The target was a DUF1987 domain-containing protein from Crocinitomicaceae.

Target sequence: MENLVIKGSDKTPHFNMQPNGNISFGGVSMPEDAADFYFRIIDWISDYYRNPSTKTDITVSFKYLNSSSSSMIFKIFHCLNNLHITGKTRVKCYWYYEKSDEMMKNYIERVMTYAEDIDFKVYPTDNILDAQAS

Starting antibody Fv: VH: EVQLVESGGGLVQPGGSLRLSCAASGFTVSNYAMHWVRQAPGKGLEWVASIFLGAGSISYADSVKGRFTISADTSKNTAYLQMNSLRAEDTAVYYCARNKQKEPHVPILLYWGQGTLVTVSS VL: DIQMTQSPSSLSASVGDRVTITCRASQSIVHLLAWYQQKPGKAPKLLIYSFGILQSGVPSRFSGSRSGTDFTLTISSLQPEDFATYYCQQAWELPVTFGQGTKVEIK

Co-folded model of the target and the binder:
Amino acid sequence: MENLVIKGSDKTPHFNMQPNGNISFGGVSMPEDAADFYFRIIDWISDYYRNPSTKTDITVSFKYLNSSSSSMIFKIFHCLNNLHITGKTRVKCYWYYEKSDEMMKNYIERVMTYAEDIDFKVYPTDNILDAQAS
Amino acid sequence: EVQLVESGGGLVQPGGSLRLSCAASGFTVSNYAMHWVRQAPGKGLEWVASIFLGAGSISYADSVKGRFTISADTSKNTAYLQMNSLRAEDTAVYYCARNKQKEPHVPILLYWGQGTLVTVSS
Amino acid sequence: DIQMTQSPSSLSASVGDRVTITCRASQSIVHLLAWYQQKPGKAPKLLIYSFGILQSGVPSRFSGSRSGTDFTLTISSLQPEDFATYYCQQAWELPVTFGQGTKVEIK
């Protein structure tokens, strides 16, 4: 299977989905049709199930998520949690957020509650761009 | 130890009303999506409504919109289905079910009650 | 809405037989499909979720597979307690939809 690379914009997030298990995404998410935008990502994960890498490392760096995008991210982590449960791969998630963003902090806590089998490492940072540069 | 117990079914005339209850134990209803699924005699399963109090979300099947209202009372740990303007095609066993996981956006129904029969007949 | 079409609508088989039931989605649901078993007078019981993951306590003779929008439930060696009706259910979007069911009768 091939890489899925989506370039971000001021209204849509970036994605880099690699079959070797290196996955990253973030930025601003308020697409006009969130289900249509995120379908490709979940479809890629469905194909990844067939022959995943033994390790799956996910780096997340959202600045903003609208309500419909938040629902789609929950579905992504639902799928990733089930992937971990299969035992074919070990899923670990590194999530960066701006430390002043209480809404994102609360959202991350909900994701962690829902995807309870994934190993999360959560990093409050002074600037999300600095976290991406490191 | 998770248990769901439906009650409130019975015989009612067309145009009548019933309120179904789903008493839950072994978990807190506000932490999981709760569903109503019905099965007409000799027929398959039909989803009716869902509620997730944690996000304040409610959804209905088109066949019941405007007639049925799903709700929940956290103090009684109970979900409800208020059924108004009942029709003969609403005749079914009504099941209460809970999502497998706290995640509400992928409905997988792990725990089910025993069902309560609603018969709409003149 | 997503329609789930099961086949066959019924089948008869002997103890020890391999049984397959298929379910086709009218559009892509990725891998988000569940299988339920329902015995007469009882509530449905979850067997399989995410097309191929067995629910805890479900015997290993049950398995699920996927090819595109076609999903298959397999019972590798049918047992007397497997007499039931089986339903598939998509979990991709609302409204939640079920297949019409497959009745398995044991000779």
């Amino acid at each position: 299977m091939e890489n899925l690379v989506i370039k971000g914009s001021d209204k849509t997030p970036h994605f880099n989905m690699q079959p070797n298990g290196n996955i990253s995404f973030g930025g601003v998410s308020m697409p006009e049709d969130a289900a249509d935008f995120y379908f490709r990502i979940i479809d890629w994960i469905s194909d990844y199930y067939r022959n995943p890498s033994t390790k799956t490392d996910i780096t997340v760096s959202f600045k903003y998520l609208n309500s419909s995008s938040s629902s789609m991210i929950f579905k992504i982590f639902h799928c990733l949690n089930n992937l971990h449960i299969t035992g074919k791969t070990r899923v670990k998630c590194y999530w960066y957020y701006e430390k002043s963003d209480e809404m994102m902090k609360n959202y991350i806590e909900r994701v962690m509650t829902y995807a309870e089998d994934i190993d999360f490492k959560v990093y409050p940072t002074d600037n999300i761009l600095d976290a991406q540069a490191s | 130890e998770v248990q769901l117990v439906e009650s409130g079914g019975g015989l009612v005339q067309p145009g009548g009303s019933l309120r179904l209850s789903c008493a839950a134990s072994g978990f807190t209803v506000s932490n999981y999506a709760m569903h109503w699924v019905r099965q007409a005699p000799g027929k398959g399963l039909e989803w009716v409504a869902s509620i997730f109090l944690g996000a304040g979300s409610i959804s209905y099947a088109d066949s019941v919109k405007g007639r049925f209202t799903i709700s929940a009372d956290t103090s009684k740990n109970t979900a409800y289905l208020q059924m108004n303007s009942l029709r003969a095609e609403d005749t079914a066993v009504y099941y209460c079910a809970r999502n497998k996981q706290k995640e509400p956006h992928v409905p997988i129904l792990l725990y089910w009650g025993q069902g309560t029969l609603v018969t709409v007949s003149s | 809405d997503i329609q789930m079409t099961q086949s066959p609508s019924s089948l008869s088989a002997s103890v020890g037989d391999r049984v397959t039931i298929t379910c086709r989605a009218s559009q892509s649901i990725v891998h988000l499909l569940a299988w339920y078993q329902q015995k007469p007078g009882k509530a449905p019981k979850l067997l399989i979720y995410s097309f191929g993951i067995l629910q805890s306590g479900v015997p290993s003779r049950f398995s699920g597979s996927r090819s595109g929008t076609d999903f298959t439930l397999t019972i590798s060696s049918l047992q007397p307690e497997d007499f039931a009706t089986y339903y598939c259910q998509q979990a991709w979007e609302l409204p939640v939809t079920f297949g019409q069911g497959t009745k398995v009768e044991i000779k």

Every structure and every effect on binding described here came from computation, not from experiment.

The first round made L:H31L in CDR-L1, where the histidine lay against target Ser46 and Cys79 (H: and L: mark the binder's heavy and light chains, each numbered sequentially; unprefixed residues are the target's). According to the model, the substitution likely enhanced binding greatly. Leucine kept both neighbours, and L:Tyr49 gained contact with Asn82. A nonpolar side chain probably suited this weakly polar helical patch better. The design became the template, the running best on which further substitutions were made.

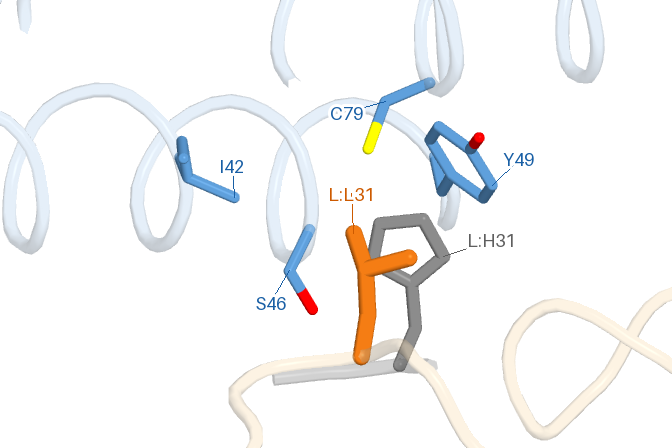
L:H31L beside Ile42, Ser46, Tyr49 and Cys79, with the old side chain gray, the new one orange and target residues blue. Each close-up shows one of several predicted models, with close polar atoms joined by dashes; the text counts only contacts that most of the models share.

Round 2 combined H:F52M in CDR-H2 with L:Y49W in the framework. H:Phe52 had only grazed Tyr114, while L:Tyr49 rested on Asn82. The pair was predicted to strongly disfavor binding and was dropped. Methionine made no lasting contact, tryptophan stayed on Asn82, and L:Ile53 lost touch with that residue. The larger ring may have crowded the site, but either substitution could have been responsible.

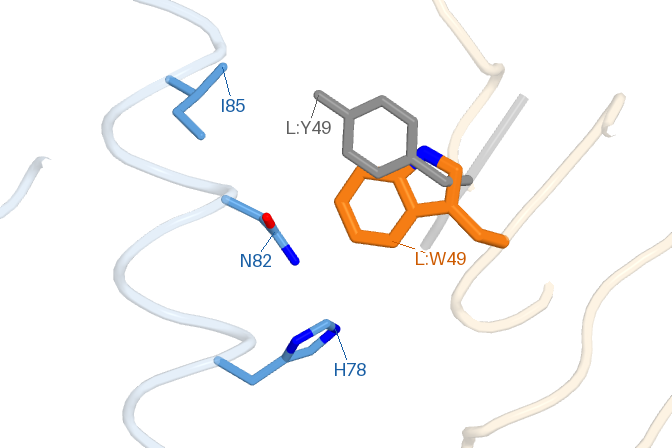
L:Y49W with target His78, Asn82 and Ile85.

Round 3 made L:I53F in CDR-L2, where isoleucine touched the target's Tyr49, Asn82 and Thr86. Predicted affinity went sharply down, and the template stood. Phenylalanine still met Tyr49 and Thr86 but no longer Asn82. A rigid ring may have fitted poorly against these helices.

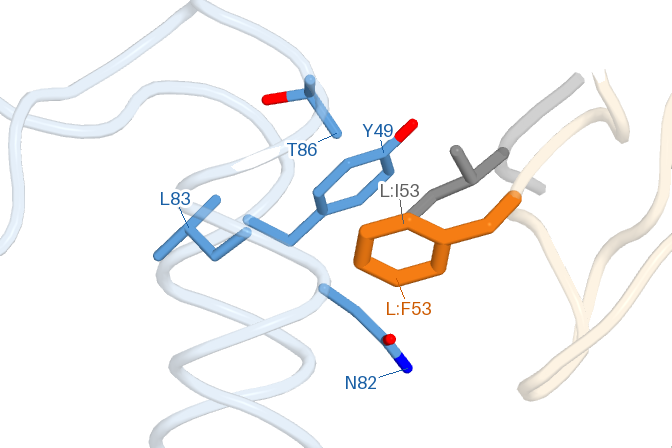
L:I53F with target Tyr49, Asn82, Leu83 and Thr86.

Round 4 shortened the same isoleucine with L:I53V. The model suggested little effect on binding, and isoleucine was retained. Valine had no persistent target contact, so the contacts here seemed dispensable, and phenylalanine's penalty more likely came from its bulk than from losing Asn82.

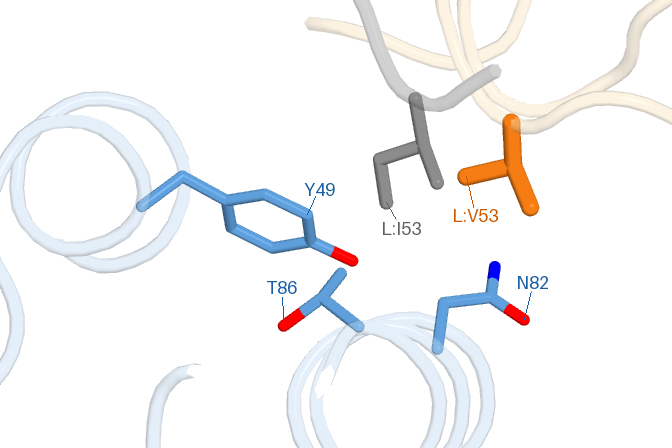
L:I53V with target Tyr49, Asn82 and Thr86.

Round 5 made L:V30I in CDR-L1, where valine sat against Phe39, Ile42 and Asp43. This substitution strongly disfavored modelled binding and was not kept. Isoleucine touched the same residues, so the contacts did not explain the loss.

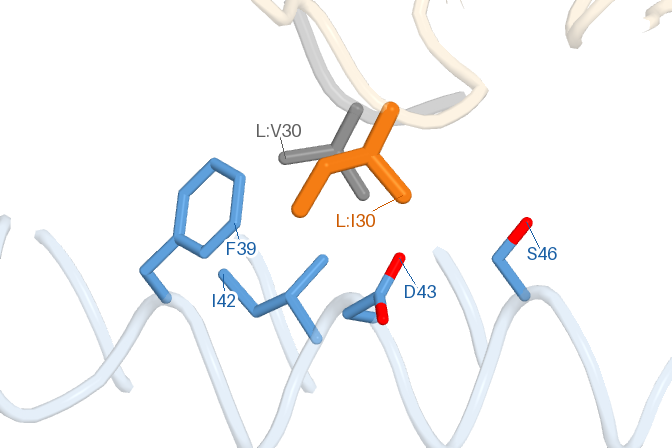
L:V30I with target Phe39, Ile42, Asp43 and Ser46.

Round 6 made H:K102P in CDR-H3, replacing a lysine that lay against Glu116 and formed a salt bridge with it. Computed affinity went up, and proline entered the template. It had no stable target contact in this model. Since proline restricts the backbone, it may have steadied the loop enough to outweigh the lost charge pair.

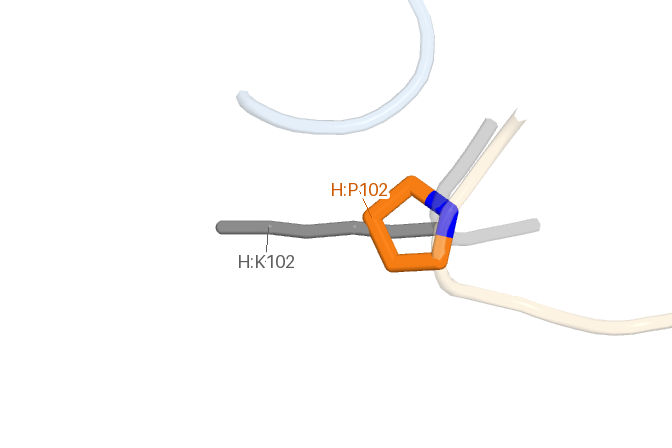
H:K102P, with the old binder laid onto the new pose and no target residue close enough to draw.

Round 7 paired L:S28Y in CDR-L1 with L:W92Y in CDR-L3. The serine touched Phe39; the tryptophan lay against Phe39, Ile42 and Lys75, with a backbone hydrogen bond to Lys75. By the model's account, binding likely diminished greatly, and neither was adopted. L:Tyr28 kept Phe39 and added a hydrogen bond to Asp43, while L:Tyr92 held only its Lys75 interactions. Uncovering the nonpolar patch was a plausible cost, though this round could not separate the two changes.

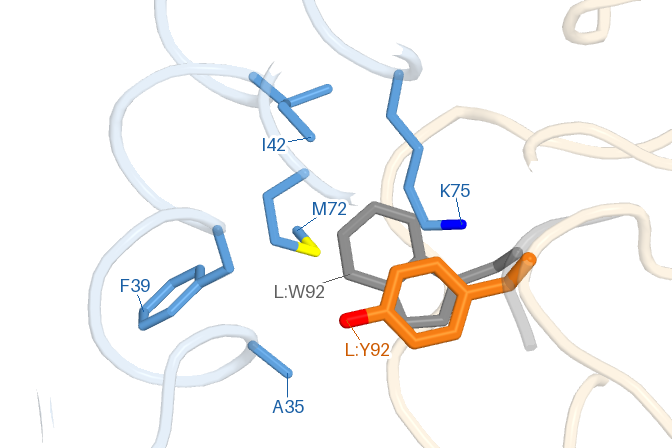
L:W92Y, from the paired substitution, with target Phe39, Ile42, Met72 and Lys75.

Round 8 made L:V30Y, at a valine that now contacted Phe39 and Ile42. Its predicted influence on binding was about neutral, and the template was unchanged. Tyrosine reached Asp43 as well, L:Trp92 gained Met72, and H:Val106 made a backbone hydrogen bond to Tyr114, while L:Ser28 lost Phe39. Tolerance of so large a ring argued against size alone as the cause of the earlier isoleucine penalty.

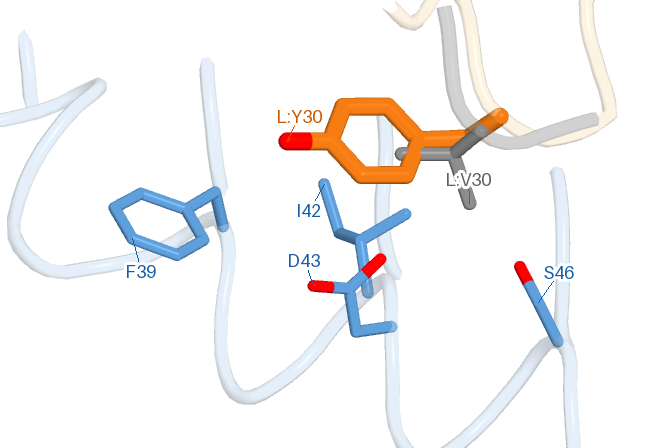
L:V30Y with target Phe39, Ile42, Asp43 and Ser46.

Round 9 tested L:W92Y alone, replacing the indole that spanned Phe39, Ile42 and Lys75. Expected affinity went down, so tryptophan stayed. Tyrosine retained only the backbone hydrogen bond to Lys75, and a new one from H:Val106 to Tyr114 did not compensate. The broad nonpolar face of tryptophan probably mattered. The steeper fall in round 7 suggested that L:S28Y had added harm in that pairing.

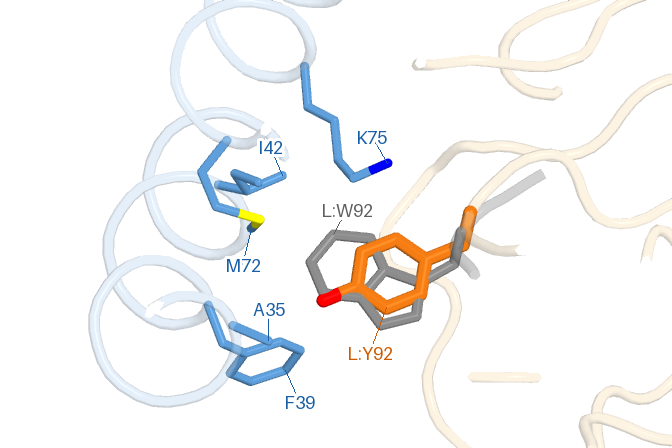
L:W92Y alone, with target Phe39, Ile42, Met72 and Lys75.

Round 10 made H:K100L at a CDR-H3 lysine with no consistent target contact. The model indicated that binding was likely enhanced, and leucine joined the template. It too stayed off the target, although L:Tyr49 gained contact with His78. The benefit was presumably indirect, perhaps through loop shape or the removal of a positive charge.

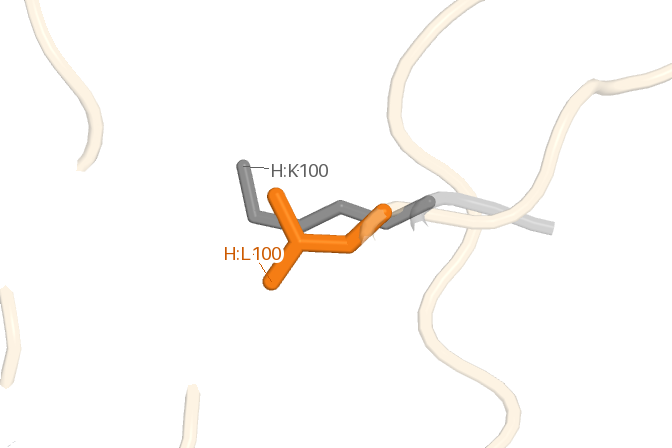
H:K100L, with no target residue close enough to draw.

Round 11 made H:V106L in CDR-H3, where valine nestled against Lys75 and His78. The change was computed to disfavor binding heavily and was discarded. Leucine kept both contacts, but H:Gln101 lost its hydrogen bonds to His78 and Tyr114. The longer side chain may have pushed the loop out of position.

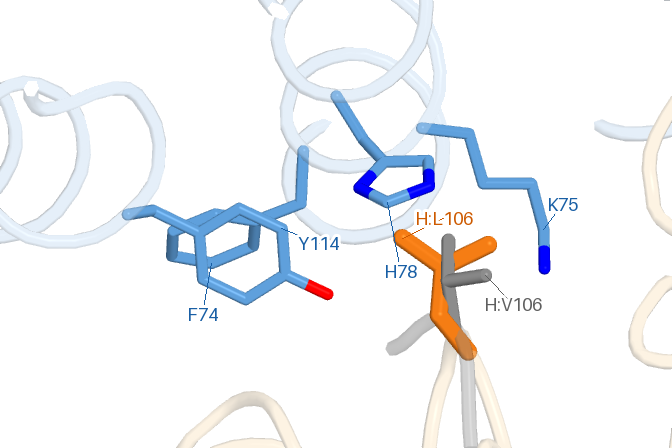
H:V106L with target Phe74, Lys75, His78 and Tyr114.

Round 12 made H:E103D in CDR-H3. The glutamate ran along Phe74 and Tyr114 and formed a salt bridge with Arg110. Predicted affinity fell steeply, and glutamate remained. Aspartate kept all of these interactions, so the contacts left the result unexplained. Being one methylene shorter, it may have reached Arg110 only with strain.

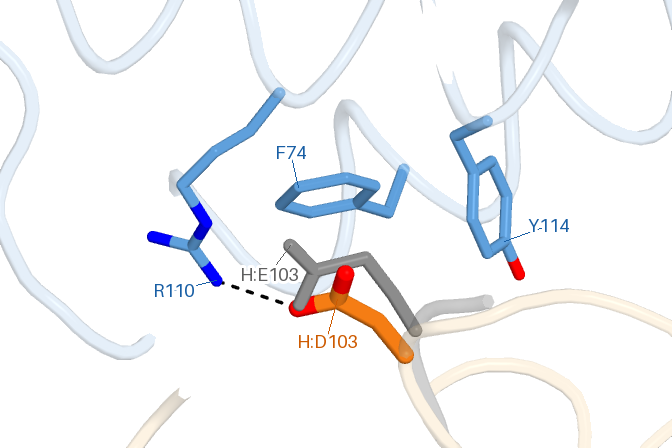
H:E103D with target Phe74, Arg110 and Tyr114.

Round 13 combined L:I29K and L:V30I in CDR-L1. L:Ile29 had no regular target contact, while L:Val30 met Phe39, Ile42 and Asp43. From the model, the pair likely enhanced binding, and both passed into the template. L:Lys29 formed a salt bridge with Asp36 and touched Phe39, whereas L:Ile30 came off the target and L:Ser28 lost Phe39. L:Leu31 moved from Ser46 and Cys79 to Phe39, Ile42 and Asp43. The loop seemed to have shifted, putting leucine on valine's former patch. This might explain why L:V30I, costly alone in an earlier template, was acceptable here.

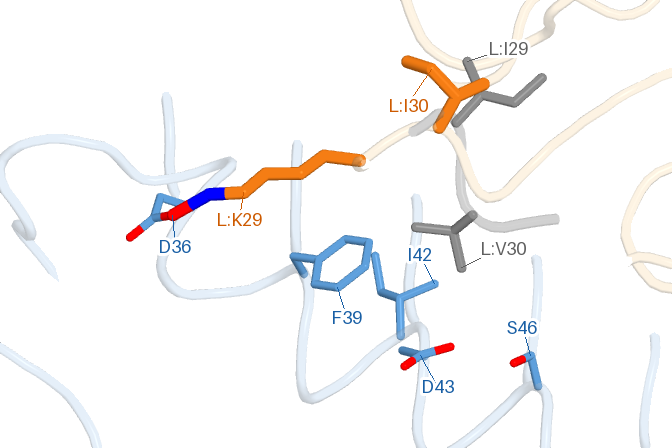
L:I29K and L:V30I with target Asp36, Phe39, Ile42, Asp43 and Ser46.

Round 14 paired H:Q101L with H:E103W in CDR-H3. The glutamine touched and hydrogen-bonded to His78 and Tyr114, including the latter's backbone; the glutamate engaged Phe74, Tyr114 and Arg110. Together the substitutions disfavored predicted binding and were left out. The new side chains kept the same neighbours but gave up the glutamine's hydrogen bonds and the salt bridge. H:Trp103 and H:Val106 gained backbone hydrogen bonds to Tyr114, and L:Leu32 traded His78 for Cys79. Nonpolar contact apparently could not replace the polar pairings, though neither substitution was tested alone.

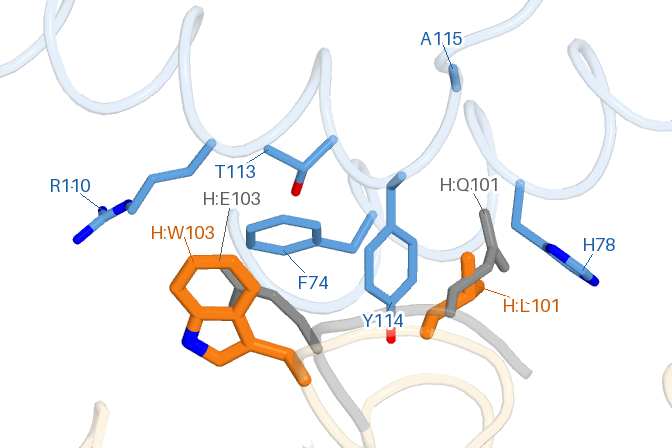
H:Q101L and H:E103W with target Phe74, His78, Arg110 and Tyr114.

Round 15 made H:V106S at the valine lying against Lys75 and His78. Modelled affinity dropped sharply, and valine was kept. Serine touched only His78, while L:Tyr49 moved from His78 to Asn82 and L:Ser50 hydrogen-bonded to Asn82. Taken with the leucine result, this suggested a snug site suited to a compact nonpolar side chain.

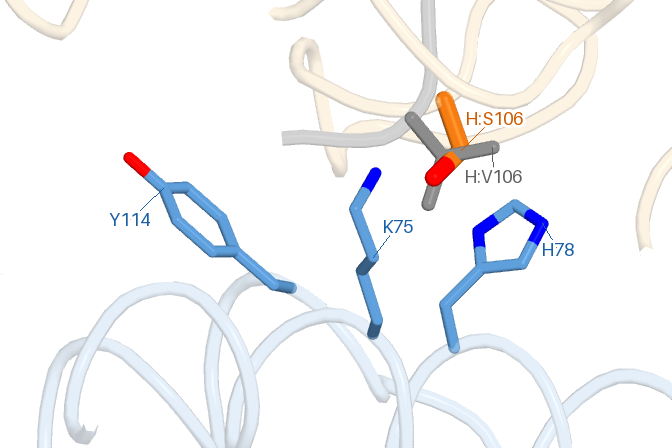
H:V106S with target Lys75, His78 and Tyr114.

Round 16 made L:K29G, removing the side chain that paired with Asp36 and leaned on Phe39. The model pointed to essentially unchanged binding, and lysine stayed. Glycine only brushed Phe39, so the salt bridge appeared to add little. The gain in round 13 may have owed more to losing L:Ile29 and letting the loop rearrange.

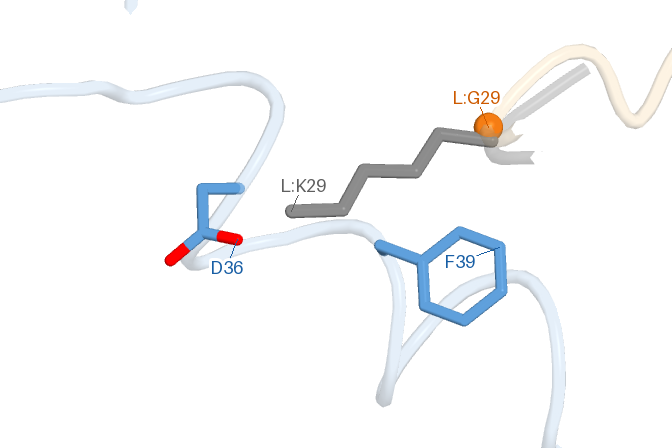
L:K29G with target Asp36 and Phe39.

The best design overall was the template from round 13, carrying L:I29K, L:V30I, L:H31L, H:K100L and H:K102P. It was predicted to bind far better than the starting Fv, and its interface was modelled with confidence.

Final design: VH: EVQLVESGGGLVQPGGSLRLSCAASGFTVSNYAMHWVRQAPGKGLEWVASIFLGAGSISYADSVKGRFTISADTSKNTAYLQMNSLRAEDTAVYYCARNLQPEPHVPILLYWGQGTLVTVSS VL: DIQMTQSPSSLSASVGDRVTITCRASQSKILLLAWYQQKPGKAPKLLIYSFGILQSGVPSRFSGSRSGTDFTLTISSLQPEDFATYYCQQAWELPVTFGQGTKVEIK

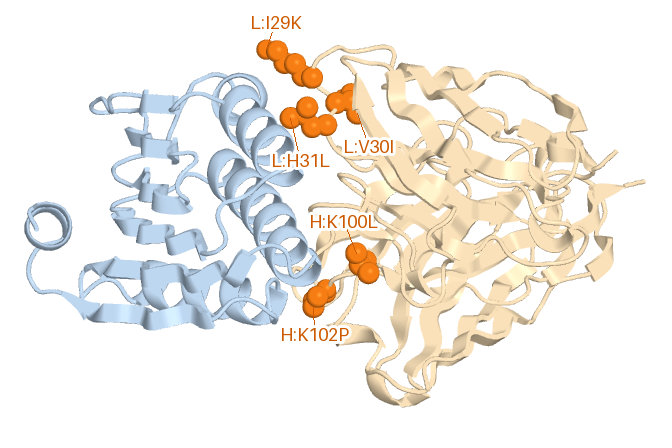
The whole final complex, with the target pale blue, the binder pale orange and side chains that differ from the start as orange spheres.

Against this target, the predictions favored nonpolar cover for the helical patch around Phe39 and Ile42, supplied by L:Leu31 and by the large indole of L:Trp92, which extended from Ile42 to Met72 and Lys75. Alongside, L:Phe51 covered the target's Ile45, Ser46, Tyr49 and Cys79, and L:Arg66 paired with Asp43, though neither was varied.

Around Phe74, His78, Arg110 and Tyr114, they favored a closely fitted CDR-H3: a compact nonpolar side chain at H:Val106, the full reach of an acid at H:Glu103, and probably a hydrogen-bonding amide at H:Gln101. H:His105, also unvaried, hydrogen-bonded to Ser71 and, through its backbone, to Lys75. H:Leu100 and H:Pro102 were preferred to lysines despite little direct contact, the proline touching Tyr114 in the final model.

The predictions argued against enlarging H:Val106 or making it small and polar, shortening H:Glu103, stripping the polar groups from H:Gln101 and H:Glu103 together, reducing L:Trp92 to tyrosine, putting phenylalanine in place of L:Ile53, or combining H:F52M with L:Y49W. In CDR-L1 they favored judging neighbouring substitutions together, since the placement of the loop seemed to matter more than an added salt bridge.